User: How can a nanobody grip a surface that mixes exposed hydrophobic side chains with charges of both signs? The target is a Nudix hydrolase domain-containing protein from Cystobacterineae.

Target: MKRWVDALARTGYRGAYTLARLYWLVRHPRTEGVFVGVWHAGRVLLLQNSYKHQLSMPGGGMDGGESPEQAGARELHEEVGLRVEASTLRPVFETVGTSENKDDHVRFLELDVDHEPTLTIDDREVTWAAFIDLDTALRLPVSPLVRAYLEHARSRR

Starting nanobody: EVQLQASGGGFVQPGGSLRLSCAASGSISSIYIVGWFRQAPGKEREFVSAIFIRREGSSYYADSVKGRFTISRDNSKNTVYLQMNSLRAEDTATYYCAPVDEASRGDDDDYWGQGTQVTVSS

This is the structural model for those sequences.
Amino acid sequence: MKRWVDALARTGYRGAYTLARLYWLVRHPRTEGVFVGVWHAGRVLLLQNSYKHQLSMPGGGMDGGESPEQAGARELHEEVGLRVEASTLRPVFETVGTSENKDDHVRFLELDVDHEPTLTIDDREVTWAAFIDLDTALRLPVSPLVRAYLEHARSRR
Amino acid sequence: EVQLQASGGGFVQPGGSLRLSCAASGSISSIYIVGWFRQAPGKEREFVSAIFIRREGSSYYADSVKGRFTISRDNSKNTVYLQMNSLRAEDTATYYCAPVDEASRGDDDDYWGQGTQVTVSS
């Protein structure tokens, strides 16, 4: 019973996301977004959203009045159940690019953890999350924005 | 805990083909992404290919094997396959399969098991 509710929710997310992508293709709206690179022992936290084909990192849009760090902390909690202070997230990279047929101004924040945290996902919006070594992560189907971040991280870490 | 076991290696001439199997000790659907990795003597273990188990149409390849290797799965048999065509001497290695997230944690040789040897030589 729970699995049917989750499956229906995931289907609804896919439908809504497809329509949004079509809208973005036509309108090309500008958006503000944040992603958080969470690192443990040379591995980065990747996740699969139910409504996307490509792997991503924790993140999302910024709500009104939020700093990027506040949005990053909120998204970490919402998507993978991590509770962190916004002040512990370090801004390290930003880019302007096209993702999902829209123009994005995206900021990447970083957090290094000393122990691999226990993740809590809802199996509706986020269906999988795991820490993946950088070289493997670059070979997986990550989104173009995440790939750009991971290439930037490879040059620094 | 589900264990993965690679098999199907052998000796083959350049340009030949082999099919490797990765059999799970239980339900393979407990694993989200299964990966193939290989290690040649004196080299580090490298990514070859990966496939999503619980979703459609999601298979990925290292550039060095793209177009020559095909990963597939049969969930009813709890098995992932790697079809290797147009084999080259550079493909000579021990091949391993593992869940991608577990592979990212482990450098322990006991974790990787024995693997299956592929030798490409004239």
């Amino acid at each position: 019973m729970k699995r049917w509710v989750d499956a229906l929710a995931r289907t609804g997310y896919r439908g809504a996301y497809t329509l949004a992508r079509l809208y973005w293709l036509v309108r090309h709206p500008r958006t503000e977004g944040v992603f958080v690179g969470v690192w443990h022992a040379g591995r980065v936290l990747l996740l699969q959203n139910s409504y996307k084909h490509q792997l991503s990192m924790p993140g999302g849009g910024m709500d009104g009045g939020e700093s990027p760090e506040q949005a990053g902390a909120r998204e970490l909690h919402e998507e993978v159940g991590l509770r962190v202070e916004a002040s512990t997230l370090r801004p390290v990279f930003e880019t302007v690019g096209t993702s999902e047929n829209k123009d994005d101004h995206v900021r990447f924040l970083e957090l290094d953890v000393d122990h691999e945290p226990t993740l809590t996902i809802d199996d509706r919006e986020v269906t999988w999350a795991a820490f993946i070594d950088l070289d493997t992560a670059l070979r997986l189907p990550v989104s173009p924005l995440v790939r750009a971040y991971l290439e930037h991280a490879r040059s620094r870490r | 805990e589900v264990q993965l076991q690679a098999s199907g290696g052998g000796f083959v001439q350049p340009g030949g083909s082999l099919r490797l199997s990765c059999a799970a000790s239980g339900s393979i659907s407990s694993i989200y992404i299964v990966g193939w990795f290989r290690q040649a003597p004196g080299k580090e273990r490298e990514f070859v290919s990966a496939i999503f188990i619980r979703r459609e149409g999601s298979s990925y390849y290292a550039d060095s094997v793209k177009g020559r290797f095909t990963i597939s799965r049969d969930n009813s048999k709890n098995t992932v396959y790697l079809q290797m065509n147009s084999l080259r001497a550079e493909d000579t290695a021990t091949y391993y399969c593992a869940p991608v997230d577990e592979a990212s944690r482990g450098d322990d040789d006991d974790y990787w098991g024995q693997g299956t040897q592929v030798t490409v030589s004239s």

Model: It must cover the greasy patches while giving buried polar groups suitable partners. All structures and binding outcomes here are computed, not measured. Numbering runs sequentially along each chain, without an antibody scheme. Each mutant is compared with the template, the best design so far.

User: In the binder's CDR3, Asp101 rests on target Ala130, and Ala103 has no steady contact. Does Asp101Glu/Ala103Tyr hold the target more firmly?

Model: Yes, more firmly in the prediction, and it becomes the template. Glu101 still meets Ala130, while Tyr103 grazes target Asp133 and Thr136. Such light contacts hardly explain the gain, and neither replacement can be credited alone.

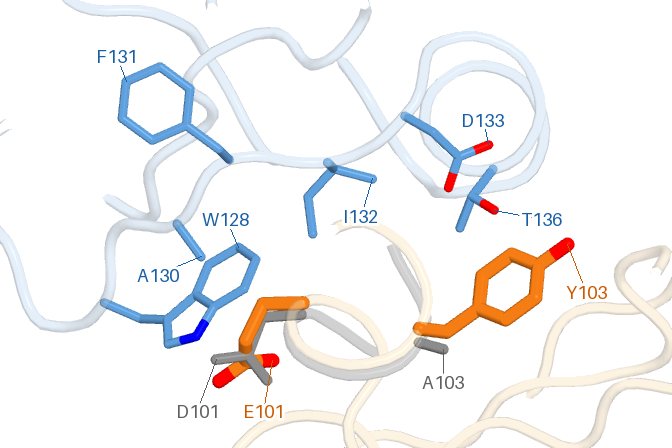
Asp101Glu/Ala103Tyr near target Ala130, Asp133 and Thr136, with old side chains gray, new ones orange and target residues blue. These views use one predicted model apiece and draw its polar contacts as dashes; a bond that most other predictions lack is treated as absent in the text.

User: CDR1's Ile33 lies against target Trp128 and Leu140, CDR2's Arg55 hydrogen-bonds to target Gln48 and the His53 backbone, and Glu101 meets Ala130. Does Ile33Leu/Arg55Asn/Glu101Gln weaken or strengthen association?

Model: It is predicted to weaken it greatly, leaving no reliable pose. With all three loops altered, the cause is unresolved.

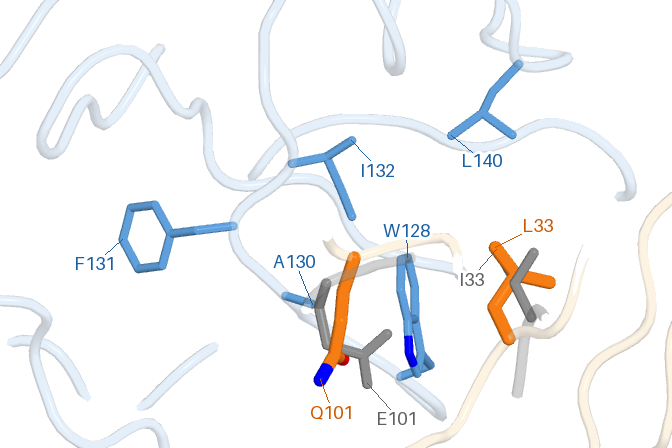
Glu101Gln and Ile33Leu near target Trp128, Ala130 and Leu140.

User: CDR2's Ala50 brushes target Leu140. CDR3's Ser104 contacts target Arg43, Ile132 and Asp133, hydrogen-bonding to the aspartate's side chain and backbone. Which way does Ala50Phe/Ser104Tyr move binding?

Model: Steeply downward in the model, with no credible complex. Aromatic rings may crowd places that held small residues.

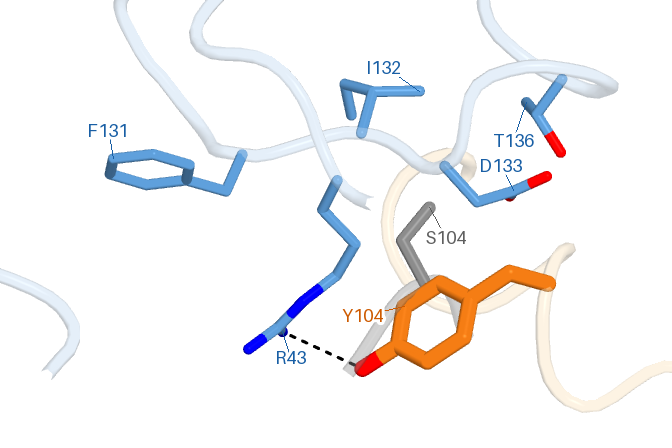
Ser104Tyr near target Arg43, Ile132 and Asp133.

User: CDR1's Tyr32 leans on target Gln48 and Trp128, and Arg55 bonds to Gln48 and His53. Does Tyr32Asn/Arg55Trp leave binding intact?

Model: Yes, predicted binding is essentially untouched, and the template stays. Asn32 hydrogen-bonds to Gln48 and still meets Trp128. Trp55 spreads over target Gln48 and Ser50 through His53, and binder Phe52 also reaches Gln48. The new contacts plausibly balance those lost.

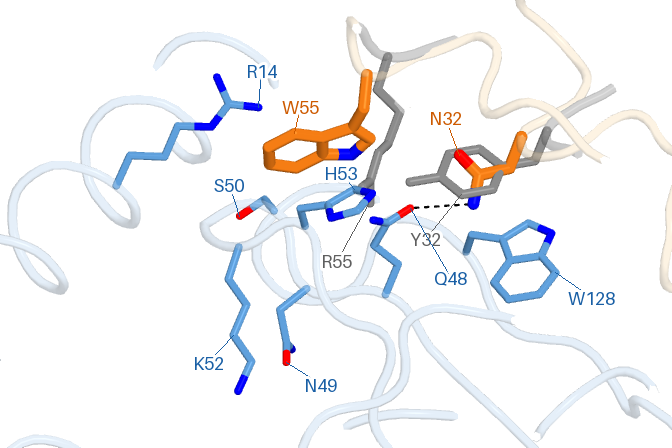
Arg55Trp and Tyr32Asn near target Gln48, Lys52, His53 and Trp128.

User: Tyr32 touches Gln48 and Trp128, and CDR2's Phe52 covers target Leu55 and Pro141. CDR3's Arg105 forms a salt bridge with target Glu116 but abuts the like-charged Arg43. Does Tyr32Gln/Phe52Met/Arg105Asp bind more firmly?

Model: No, far less firmly by prediction, and its placement is uncertain. Asp105 might suit Arg43 yet repel Glu116, though the other replacements could also be responsible.

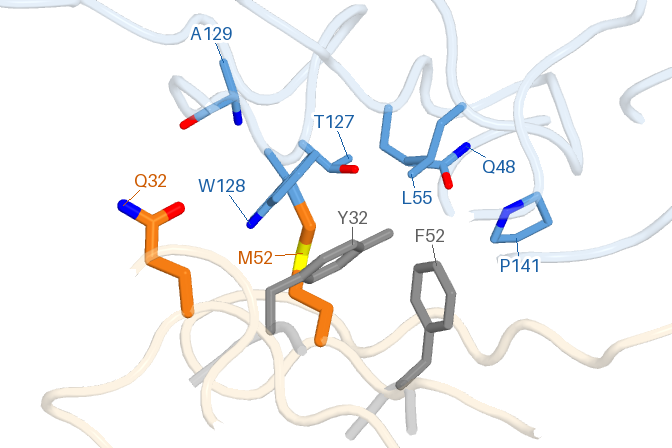
Tyr32Gln and Phe52Met near target Gln48, Leu55, Trp128 and Pro141.

User: Glu101 sits on target Ala130, and Tyr103 skims Asp133 and Thr136. Does Glu101Asp/Tyr103Ser weaken or strengthen association?

Model: It weakens the computed association sharply, with no dependable pose. This undoes the earlier gain, but the starting contacts don't explain so large a fall.

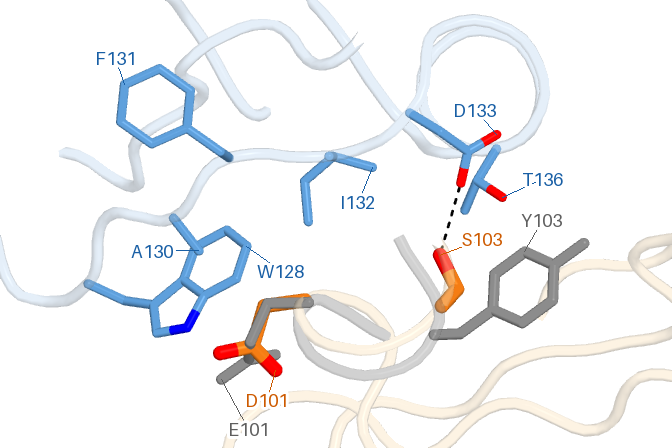
Glu101Asp/Tyr103Ser near target Ala130, Asp133 and Thr136.

User: Ala50 only grazes target Leu140, as Tyr103 does Asp133 and Thr136. Which direction does binding take with Ala50Phe/Tyr103Arg?

Model: Far downward in the prediction. Phe50 meets target Arg139 and Leu140, while Arg103 forms a salt bridge with Asp133 and a hydrogen bond with Thr136. However, binder Ser104 loses its Ile132 contact and its hydrogen bonds to Asp133. The new interactions seem to cost more than they add.

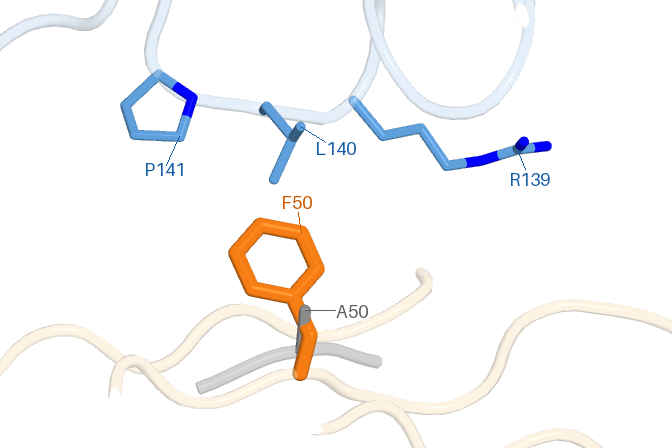
Ala50Phe near target Arg139, Leu140 and Pro141.

User: Ala50 brushes Leu140, and CDR3's Val100 brushes target Ile132. Does Ala50Leu/Val100Ser leave binding intact?

Model: No, it severely impairs modelled binding, and no trustworthy pose emerges. Position 50 may lack room, or Val100 may support its loop.

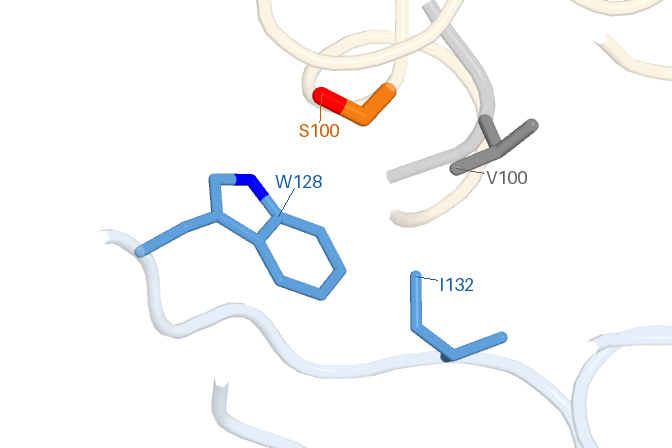
Val100Ser laid onto the template's pose, near target Trp128 and Ile132.

User: Tyr103 lightly touches target Asp133 and Thr136, and Ser104 hydrogen-bonds to Asp133. Is Tyr103Leu/Ser104Asp a firmer binder?

Model: No, it is expected to be much weaker, and the model cannot place it reliably. Asp104 would set one carboxylate beside another, a likely repulsion.

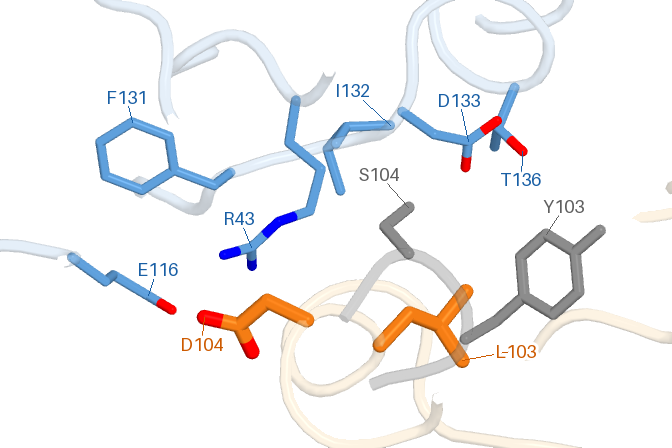
Ser104Asp and Tyr103Leu laid onto the template's pose, near target Ile132, Asp133 and Thr136.

User: Arg55 bonds to target Gln48 and His53, Ser104 to Asp133, and Arg105 to Glu116. Does Arg55Val/Ser104Ile/Arg105Asn weaken or strengthen association?

Model: It weakens it heavily in the prediction, with no convincing arrangement. Valine and isoleucine side chains cannot hydrogen-bond, and asparagine cannot form a salt bridge, so several anchors probably go together.

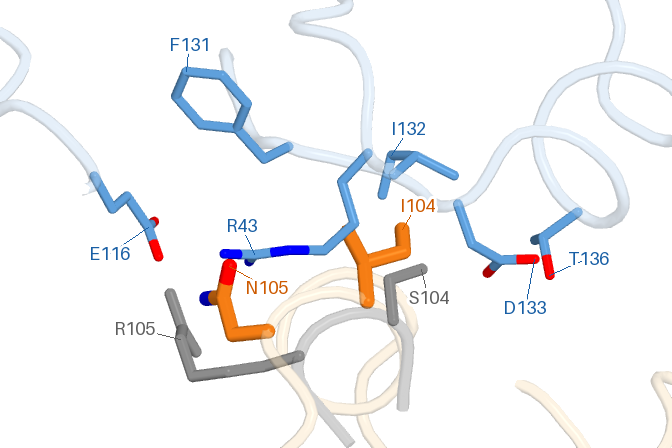
Ser104Ile and Arg105Asn laid onto the template's pose, near target Arg43, Glu116 and Asp133.

User: Tyr32 rests on target Gln48 and Trp128, and Ser104 bonds to Asp133. Which way does Tyr32Ser/Ser104Asp shift binding?

Model: Sharply downward as computed, without a settled pose. Charge repulsion at 104 is again plausible, and Ser32 may be too short to cover Trp128.

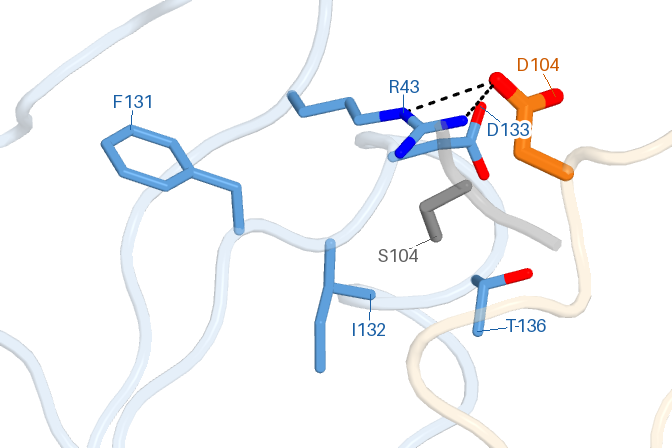
Ser104Asp near target Arg43, Ile132 and Asp133.

User: With Tyr32 on target Gln48 and Trp128, and Arg55 bonded to Gln48 and His53, does Tyr32Leu/Arg55Ser leave binding intact?

Model: No, predicted binding suffers badly and the pose is undetermined. Leucine offers Gln48 no polar partner, and serine probably lacks arginine's reach.

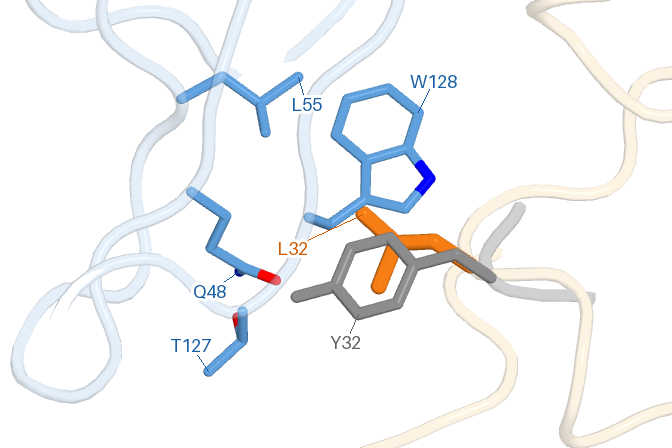
Tyr32Leu near target Gln48 and Trp128.

User: Tyr32 contacts target Gln48 and Trp128, while Ser104 contacts Arg43, Ile132 and Asp133. Does Tyr32Asn/Ser104Lys hold the target more firmly?

Model: Yes, far more firmly by prediction, making it the new template. Asn32 keeps the Trp128 contact, and Lys104 forms a salt bridge with Asp133. Binder Tyr103 also settles against Asp133, and Arg55 gains a hydrogen bond to target His53. Charge pairing is the likeliest reason, since Asn32 brought no net gain alongside Trp55, but Lys104 is never tested alone.

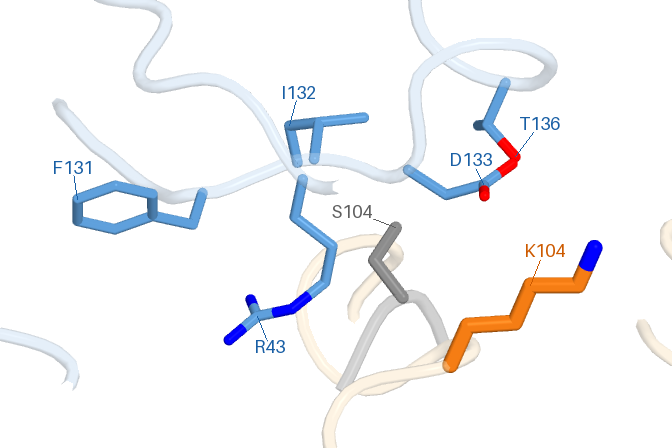
Ser104Lys near target Arg43, Ile132 and Asp133.

User: Phe52 covers target Leu55 and Pro141, and Tyr103 now lies against Asp133. Does Phe52Leu/Tyr103Gly weaken or strengthen association?

Model: It greatly weakens the modelled association, and no pose is credible. Both replacements shed contact surface, and glycine may loosen CDR3.

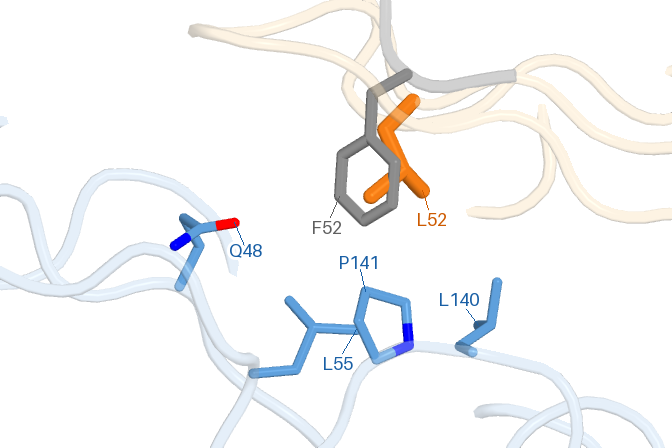
Phe52Leu laid onto the template's pose, near target Leu55 and Pro141.

User: Phe52 meets Leu55 and Pro141, CDR2's Arg54 hydrogen-bonds to the backbone of target Thr127, and Lys104 pairs with Asp133. Where does Phe52Trp/Arg54Lys/Lys104Arg take binding?

Model: A long way down in the prediction, with no reliable complex. The charges are preserved, so shape or hydrogen-bond geometry probably matters at one or more of these positions.

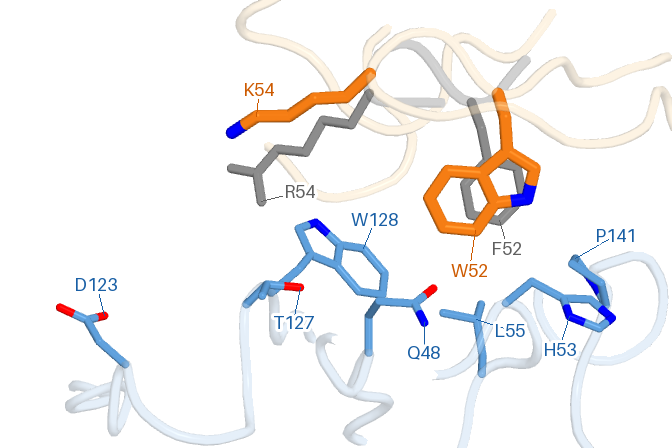
Phe52Trp and Arg54Lys near target Leu55, Thr127 and Pro141.

User: Phe52 covers Leu55 and Pro141, Arg55 hydrogen-bonds to target His53, and CDR3's Gly106 has no steady contact. Does Phe52Met/Arg55Trp/Gly106Pro leave binding intact?

Model: Yes, it improves predicted binding and becomes the template. Met52 touches target His53 and Pro141, Trp55 lies across Gln48, Lys52 and His53, and binder Asn32 hydrogen-bonds to Gln48. Pro106 grazes target His40, Ala41 and Arg43. Broader packing and a stiffer loop may both help, though their shares are unknown. Met52 also appears in an earlier, much weaker mutant, so its setting seems to matter.

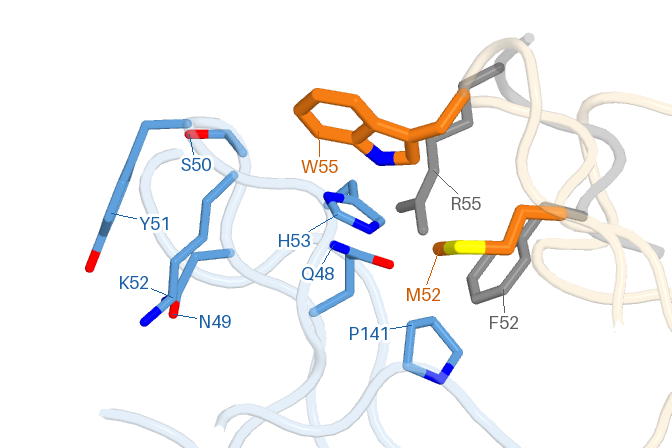
Arg55Trp and Phe52Met near target Gln48, Lys52, His53 and Pro141.

User: Asn32 bonds to target Gln48 and touches Trp128. Glu101 rests on Ala130, its backbone hydrogen-bonding to Arg43. Does Asn32Ser/Glu101Asp bind more firmly?

Model: No, much less firmly as modelled, with no dependable pose. Both side chains shorten and may fit less well, although the starting design accommodates Asp101.

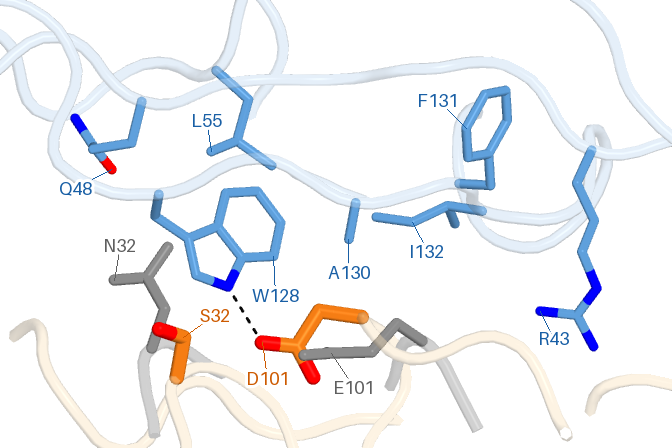
Glu101Asp and Asn32Ser near target Arg43, Gln48, Trp128 and Ala130.

User: Which design is best overall?

Model: The one carrying Tyr32Asn/Phe52Met/Arg55Trp/Asp101Glu/Ala103Tyr/Ser104Lys/Gly106Pro. It is predicted to bind far better than the start, with a confidently modelled interface.

Final nanobody: EVQLQASGGGFVQPGGSLRLSCAASGSISSINIVGWFRQAPGKEREFVSAIMIRWEGSSYYADSVKGRFTISRDNSKNTVYLQMNSLRAEDTATYYCAPVEEYKRPDDDDYWGQGTQVTVSS

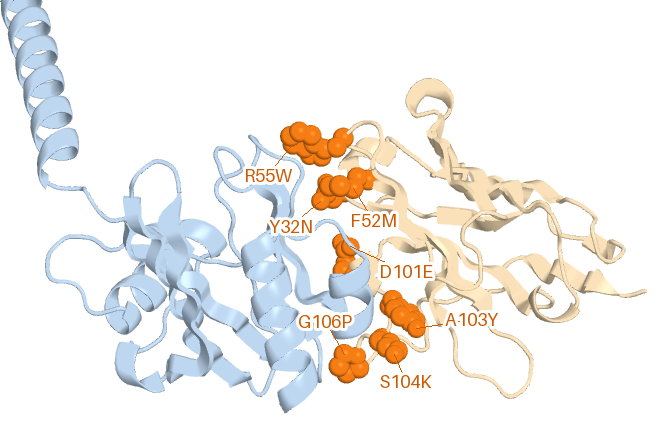
The final complex, with the target pale blue, the binder pale orange and side chains that differ from the start as orange spheres.

User: What does this target want from a binder?

Model: The predictions favor lysine at binder position 104 to pair with target Asp133, flanked by Tyr103, Glu101 on target Ala130, and Pro106. In CDR1 they favor a small amide, Asn32, bonding to target Gln48, and hydrophobic Ile33 on target Trp128 and Leu140. In CDR2 they favor flexible, nonpolar Met52 against target Pro141, Arg54 reaching the Thr127 backbone, and a broad ring, Trp55, over target Gln48, Lys52 and His53. The framework aromatics Phe47 and Tyr60 cover the target's Arg139 region.

They disfavor bulk at binder position 50, acidic or bulky uncharged residues at 104, short side chains at 55, serine at 32 and loss of Tyr103. Every mutant replaces several residues together, so these preferences are inferences from combinations.